Substitutions in a minibinder against an RND transporter

The target was an RND transporter from Betaproteobacteria.

Target sequence, possibly a single domain: MKKSPMTALLLAAATTLAGAQPLIDGEVRKVDAAQNKITLKHGEIAHLDMPPMSMVFQVKDPALLAKVKAGDKVRFSVDRIDGVYTVTAIELAK

Starting binder: GPPPSEEEKRKLVEEIFAKYRELLKENGFEVPEIFARIYRVVLEDDGDASQFEEFLRRLIARKRRQ

In silico complex, binder last:
């Protein structure tokens, strides 16, 4: 009566992590904790078509700002979230 | 050379936008908004005005592909 073969349902739960882009090199120019913003002089950001330049970014997690200060060399990840260029991760570079 | 003064930075940004103003308008950009954002970074954070020109060229090229 039942002719169904075993169907192997491959549910690839591909959890694509947002911000899986390579870290971008930069230098912190200004930290604005009151507005949750950071000014970075950064290298090329290819996935956003941004050349090397200085730009003001929103920060995803305010705790990221506590790790850095003006003058620090950093590596960071960035994306456009709801139309806003937003730093999603940042770490001190050596 | 010595770093540019605030007045020199302002002049450079304004010259770049004067050069690109009509092209930006023709491609549907909000020119005053773009100018205000870049102008602030250059004047307040020692940004390099020539790199904003490259950014403007990339914005226009991307819009034309849409």
């Amino acid at each position: 009566m039942k002719k169904s073969p075993m169907t192997a349902l491959l549910l690839a739960a591909a959890t694509t992590l947002a911000g899986a882009q390579p870290l971008i090199d930069g230098e912190v120019r200004k930290v604005d904790a009151a507005q949750n913003k950071i000014t970075l002089k950064h290298g090329e950001i290819a996935h956003l078509d941004m050349p090397p330049m200085s730009m003001v970014f929103q920060v995803k997690d305010p705790a990221l700002l506590a790790k850095v200060k003006a003058g620090d060399k950093v590596r960071f990840s960035v994306d456009r979230i709801d139309g806003v260029y937003t730093v999603t991760a940042i770490e001190l570079a050596k | 050379g010595p770093p540019p003064s605030e007045e020199e930075k302002r002049k450079l940004v304004e010259e770049i936008f004067a050069k690109y103003r009509e092209l930006l308008k023709e491609n549907g950009f909000e020119v005053p908004e773009i100018f205000a954002r870049i102008y602030r970074v250059v004047l307040e954070d020692d940004g390099d005005a020539s790199q904003f020109e490259e950014f403007l060229r990339r914005l226009i090229a991307r819009k034309r592909r849409q």

All structures and binding effects described here were predicted by computer, and none was measured.

The first mutant combined R40E and G47Q. It was predicted to bind more tightly than the starting binder and became the running best. The start had no reliable placement on the target, but now binder E40, in helix 2, lay against target M55 and formed a backbone-to-backbone hydrogen bond with V56 in the same target strand. Binder Q47, in a loop, made no consistent contact. A backbone bond does not require glutamate, and neither substitution could be credited alone.

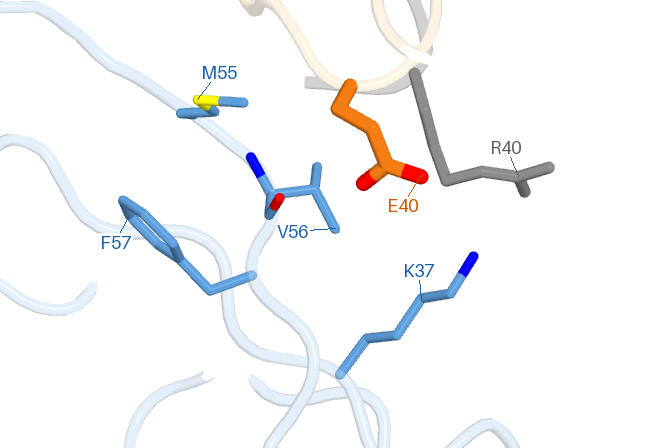
R40E with the old binder laid onto the new pose, showing the old side chain in gray, the new one in orange and target K37, M55, V56 and F57 in blue. Each close-up shows one of several predicted models, with close polar atoms joined by dashes; the text follows the consensus of the predictions, so the two can differ.

With S5T and V41I, predicted binding was stronger, and both were kept. Binder position 5, in a loop, had no lasting contact before or after. In helix 2, binder V41 had rested on target M53, whereas I41 rested on target M55. The extra carbon may have improved the fit against a flexible, nonpolar methionine. The gain came even though binder E44 lost its packing with target R29 and its hydrogen bond to target S54, and binder D45 lost a salt bridge to target K41.

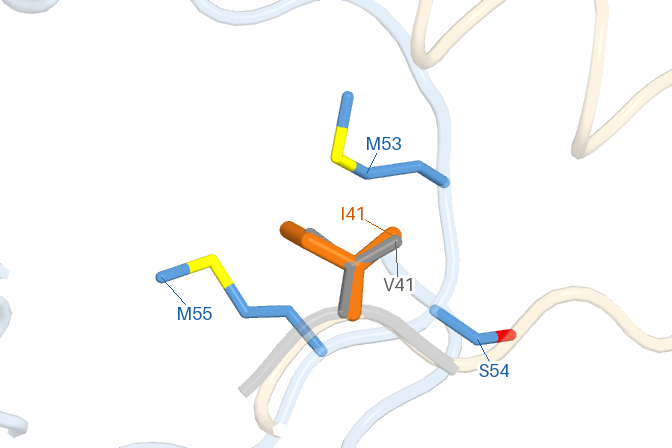
V41I beside target M53, S54 and M55.

The mutant carrying E40K, R62E and R65L was a far poorer predicted binder and was discarded. It had no dependable bound pose. In the running best, binder E40 bonded to the backbone of target V56, while in helix 3 binder R62 formed a salt bridge with target D49 and binder R65 grazed the same aspartate. Replacing an attraction to D49 with a like charge plausibly hurt, although the three effects were not separated.

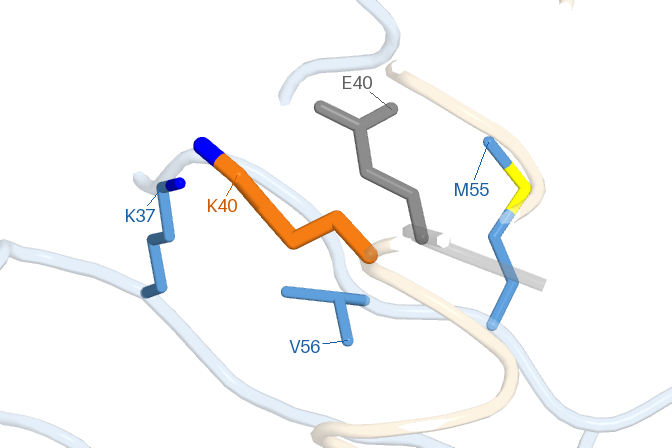
E40K laid onto the earlier design's pose, with target K37, M55 and V56.

D48S was predicted to destabilize the complex and was not kept. Binder D48, a loop residue, had only brushed target K41, M53 and S54, and serine made no persistent contact. Elsewhere, binder V42 gained packing against target T39 while binder I41 lost its contact with target M55. The loop residue may therefore have mattered through the way helix 2 sat on the target.

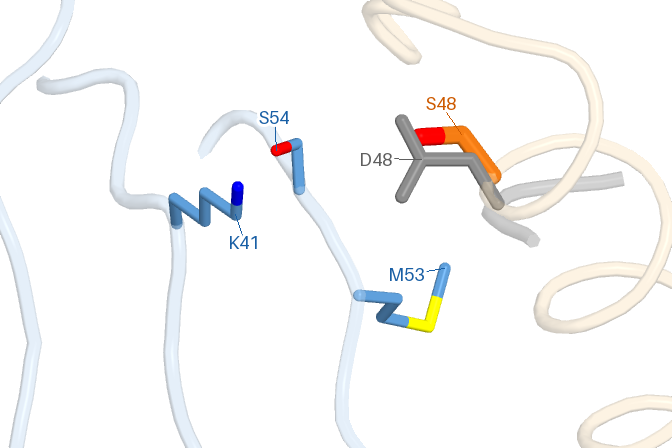
D48S near target K41, M53 and S54.

Together, Q51F, E54S and F55Y made predicted binding much weaker, leaving the running best unchanged. Binder Q51, in the loop before helix 3, had lain against target P51 and P52. Within that helix, binder E54 had touched target P51, and binder F55 had nestled among target M50, P51 and M53. The mutant could not be placed with confidence. A tyrosine hydroxyl may be hard to accommodate among methionines and proline, but either accompanying substitution could also have been responsible.

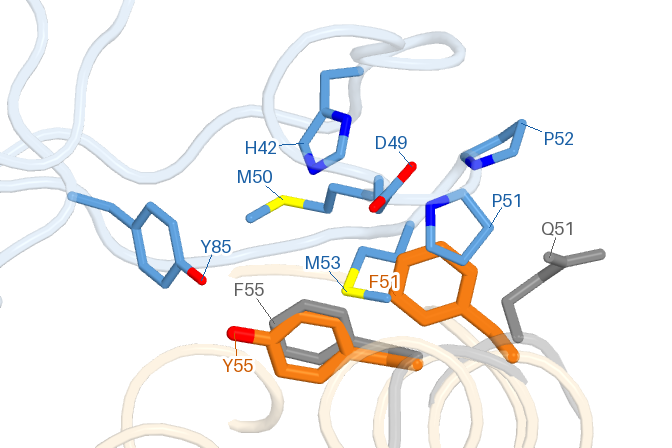
F55Y and Q51F laid onto the earlier design's pose, with target H42, D49, M50, P51, P52, M53 and Y85.

The single mutant R62Y was predicted to bind far more weakly and was dropped. Tyrosine has no positive charge with which to replace the salt bridge from binder R62 to target D49, and no convincing pose remained. Because this substitution came alone, it gave more direct evidence that the charge pair helped hold helix 3 in place.

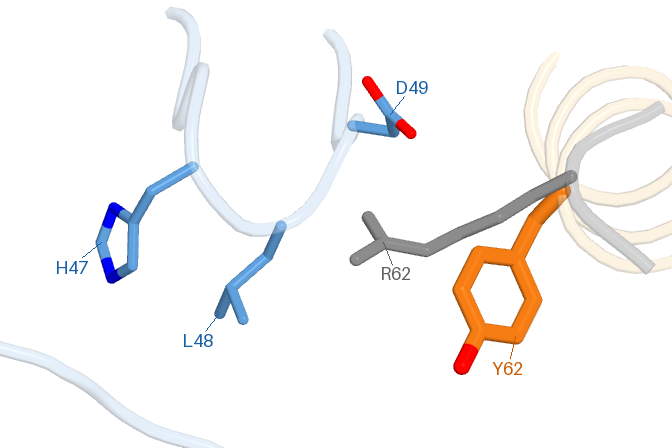
R62Y laid onto the earlier design's pose, with target H47, L48 and D49.

Pairing E40D with E44Q gave a poorer predicted binder, so neither was retained. Binder position 40 lost its backbone bond to target V56, and binder position 44, now neutral, lost its salt bridge to target R29. The binder shifted, its D45 engaging target R29 and S54 and its Q47 meeting target M53. These gains apparently fell short, as binder V42 also let go of target S54, and binder Q51 of target P52. Even conservative substitutions could rearrange the modelled interface.

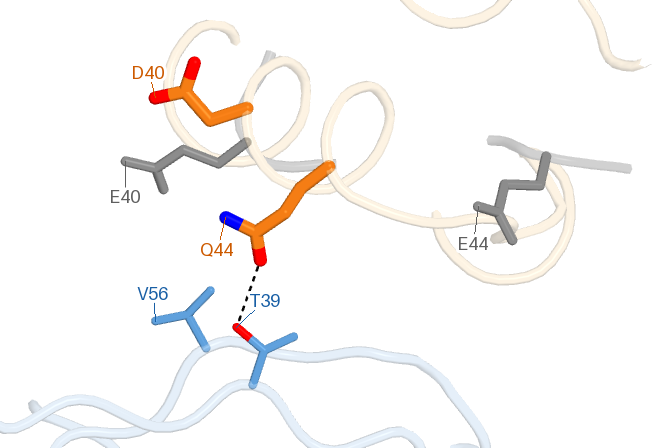
E40D and E44Q with the old binder laid onto the new pose, beside target T39 and V56.

Q51Y alone was predicted to destabilize the complex greatly and was rejected. Binder Q51 had fitted against target P51 and P52, whereas the tyrosine mutant had no trustworthy placement. Aromatic rings often stack well on proline, but this loop position may have lacked room for a large, rigid side chain.

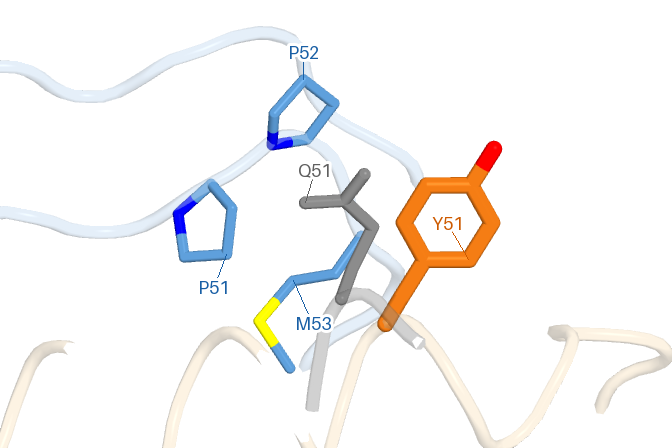
Q51Y beside target P51, P52 and M53.

The mutant with K25R in helix 1 and D45N in helix 2 was a better predicted binder and took over as the running best. Neither binder position held a steady contact with the target before or after, so the contacts did not explain the gain. Chemically, K25R preserved a positive charge and D45N removed a negative one.

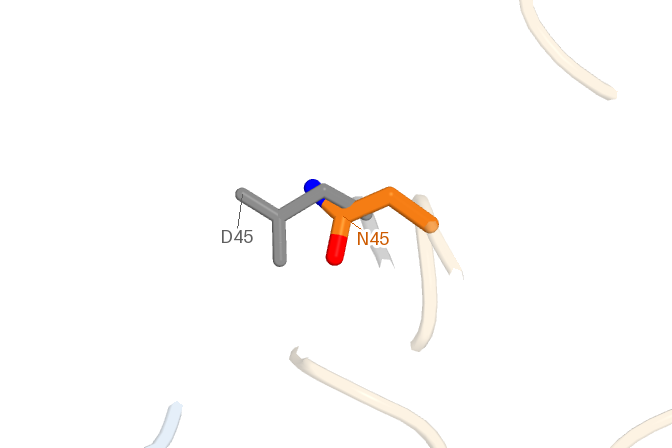
D45N, with no target residue close enough to be drawn.

When E40S and F55Y were introduced, predicted binding was far weaker, and both were set aside. Binder E40 had packed against target V56 as well as bonding to its backbone, and binder F55 had contacted target M50, P51, M53 and Y85. No reliable pose was found for the mutant. This second loss involving F55Y fitted the idea that the largely nonpolar patch disfavored a hydroxyl, though again the substitution was not isolated.

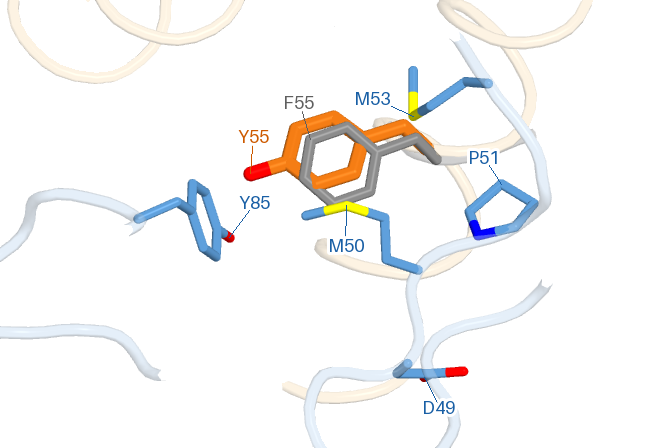
F55Y laid onto the earlier design's pose, with target D49, M50, P51, M53 and Y85.

The Q51G mutant was predicted to bind more weakly and did not replace the running best. At this stage binder Q51 only skimmed target P51, P52 and M53, and glycine did the same. The pose moved, however. Binder E40 traded its backbone bond with target V56 for a salt bridge to target K37, binder E44 settled against V56, and binder V42 lost its backbone bond and packing with target S54. The flexibility of glycine may have allowed this rearrangement.

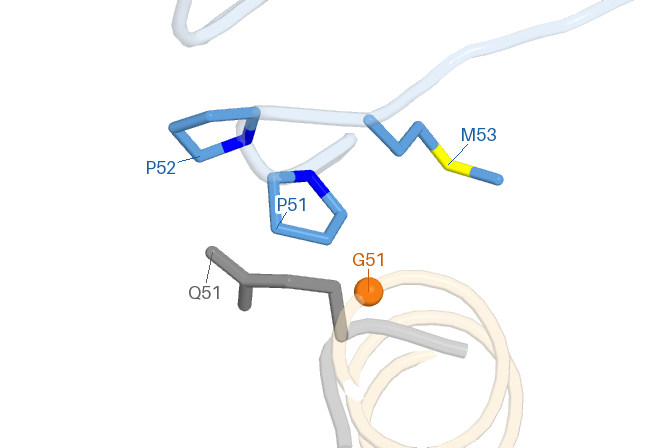
Q51G beside target P51, P52 and M53.

V42I with R58E produced a much poorer predicted binder, and the running best stayed as it was. In helix 2, binder V42 had rested against target S54 and bonded to its backbone. In helix 3, binder R58 had formed salt bridges with target E44 and D49 while lying along target D49 and P51. The mutant had no credible bound pose. A glutamate facing two target acids would be expected to repel them, although crowding by the larger isoleucine could also have contributed.

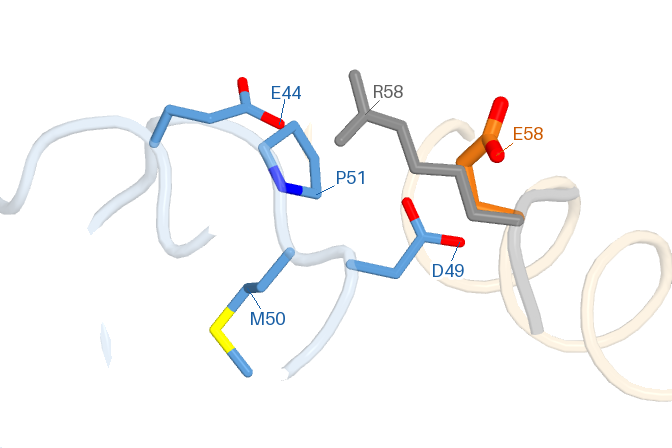
R58E laid onto the earlier design's pose, with target E44, D49, M50 and P51.

Combining F17K, I38L and Q51G made predicted binding much stronger, and all three were carried forward. Binder positions 17, in helix 1, and 38, in helix 2, had no consistent target contact in either form, and position 51 still just grazed target P51, P52 and M53. The pose again shifted away from the backbone bonds to target S54 and V56, and binder E40 again paired with target K37. This time binder N45 also packed against target T39 and hydrogen-bonded to it. Since Q51G alone had been unfavorable, one or both of its partners presumably made the difference, perhaps by adjusting how the helices fitted together.

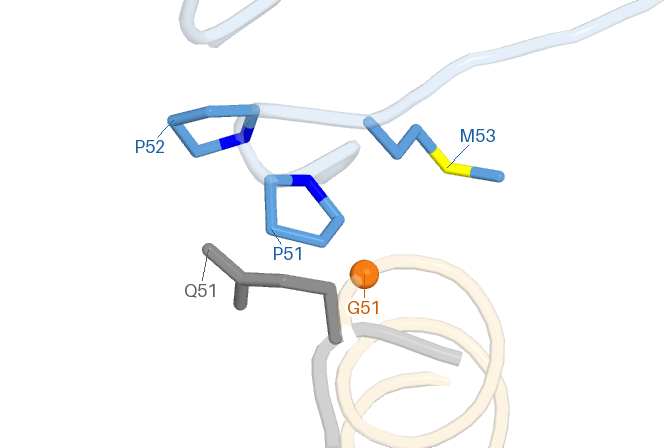
Q51G, from the triple mutant, beside target P51, P52 and M53.

The mutant with G51H and K63R was predicted to bind far more weakly and was discarded. Where glycine had made only glancing contact, binder H51 pressed against target P51 and P52 and hydrogen-bonded to the P52 backbone. Binder position 63, in helix 3, had no lasting contact either way. The pose shifted, restoring the backbone bonds to target S54 and V56 and bringing binder R37 against target G83. However, binder N45 lost its hold on target T39, and binder Q47 lost a hydrogen bond to target R29. The added contacts at position 51 may have come at the cost of a better overall fit.

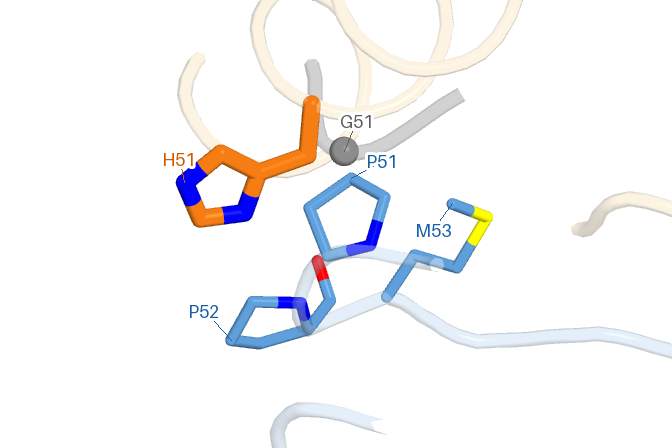
G51H beside target P51, P52 and M53.

E40R, I41L and E44Q, all in helix 2, were predicted to destabilize the complex severely, and none was retained. Binder E40 had paired with target K37 and leaned on target V56, binder I41 had rested on target M55, and binder E44 had just reached target K30. The mutant's placement was uncertain. An arginine facing the target lysine was a likely source of repulsion, but the differently branched leucine or the other lost charge might also have mattered.

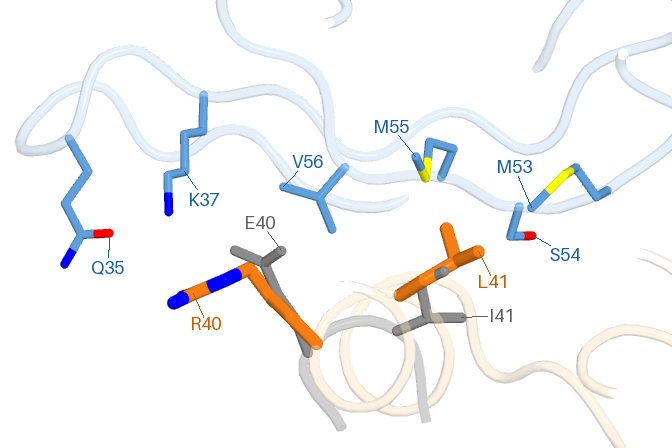
I41L and E40R laid onto the earlier design's pose, with target Q35, K37, M53, S54, M55 and V56.

Y39D was predicted to stabilize the complex and was carried into the running best. Neither tyrosine nor aspartate at this helix 2 position touched the target consistently. Elsewhere, binder I41 gained packing against target S54, and binder F55 against target M55. The benefit therefore seemed indirect, perhaps arising from a small adjustment in how the helices met the target strand.

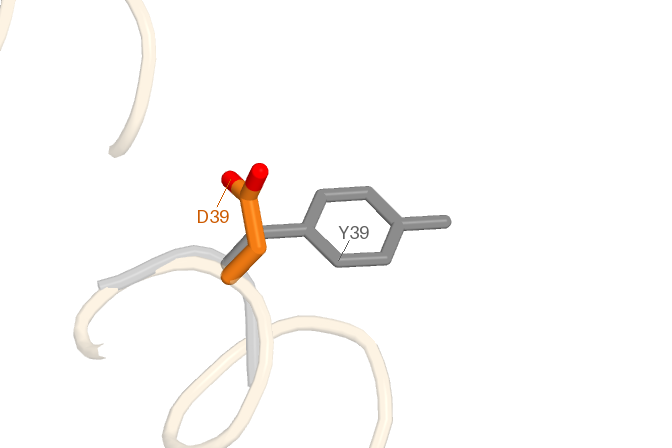
Y39D, with no target residue near enough to be drawn.

With F55D, predicted binding was far weaker, and the substitution was dropped. The ring of binder F55 had sat among target M50, P51, M53, M55 and Y85, and the aspartate mutant had no dependable pose. A short, charged side chain would cover little of this patch and be costly to strip of water, so this single substitution suggested that nonpolar packing here was central to the interface.

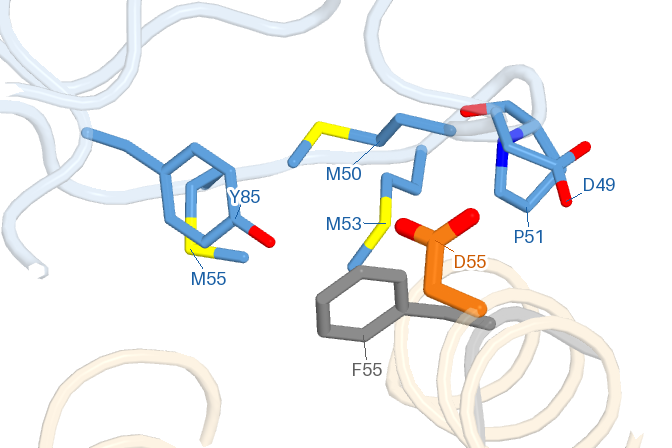
F55D laid onto the earlier design's pose, with target D49, M50, P51, M53, M55 and Y85.

The mutant combining F52I and R58W in helix 3 was a far poorer predicted binder and was not kept. Binder F52 had lain against target M53, while binder R58 had bridged target E44 and D49 and rested along target D49 and P51. No convincing placement survived. Tryptophan is bulky and cannot supply those salt bridges, and isoleucine may have covered the methionine less well than a ring. Either could have accounted for the loss.

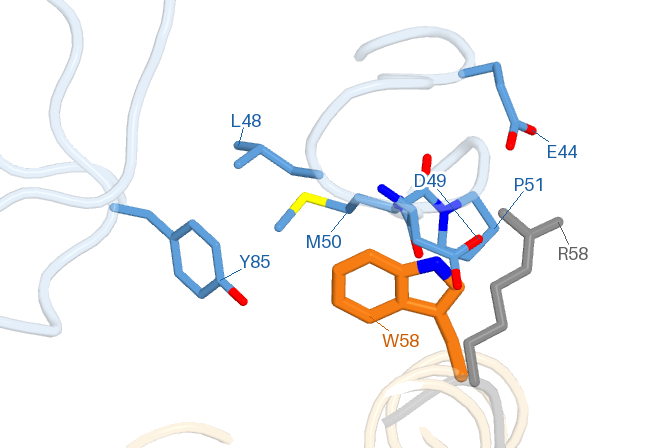
R58W laid onto the earlier design's pose, with target E44, L48, D49, M50, P51 and Y85.

The best design overall was the one reached with Y39D. It carried S5T, F17K, K25R, I38L, Y39D, R40E, V41I, D45N, G47Q and Q51G, had a confidently modelled interface, and was predicted to bind far more tightly than the start.

Final binder: GPPPTEEEKRKLVEEIKAKYRELLRENGFEVPEIFARLDEIVLENDQDASGFEEFLRRLIARKRRQ

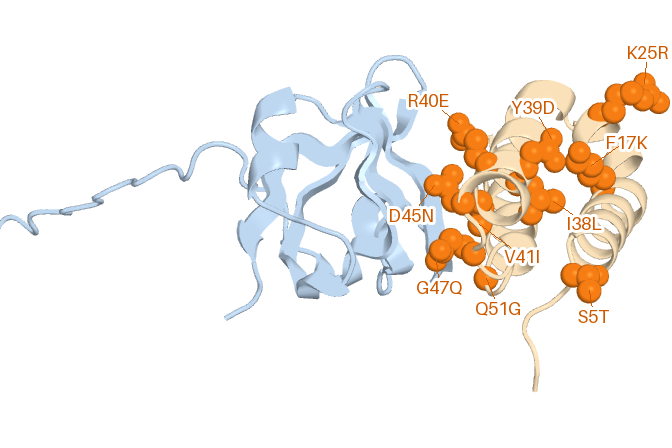
The whole final complex, with the target in pale blue, the binder in pale orange and the side chains that differ from the start as orange spheres.

Against this target, the predictions favored a nonpolar center flanked by complementary charges. At the center were phenylalanines at binder position 55, among target M50, P51, M53, M55 and Y85, and at position 52, on target M53. Binder I41 lay against target S54 and M55, and binder E54 against target P51. On one side, arginines at binder positions 58 and 62 met target D49, with R58 also reaching target E44. On the other, glutamate at binder position 40 paired with target K37, and neutral amides supplied hydrogen bonds, from binder N45 to target T39 and from binder Q47 to target R29 and S54.

The predictions disfavored aspartate at binder position 55 and the loss of arginine at position 62. Mutants with tyrosine at 55, or with replacements for binder E40 or R58, also fared worse, though always with other substitutions present. Every mutant with an aromatic ring at binder position 51 did much worse, and glycine there was favored only alongside K17 and L38.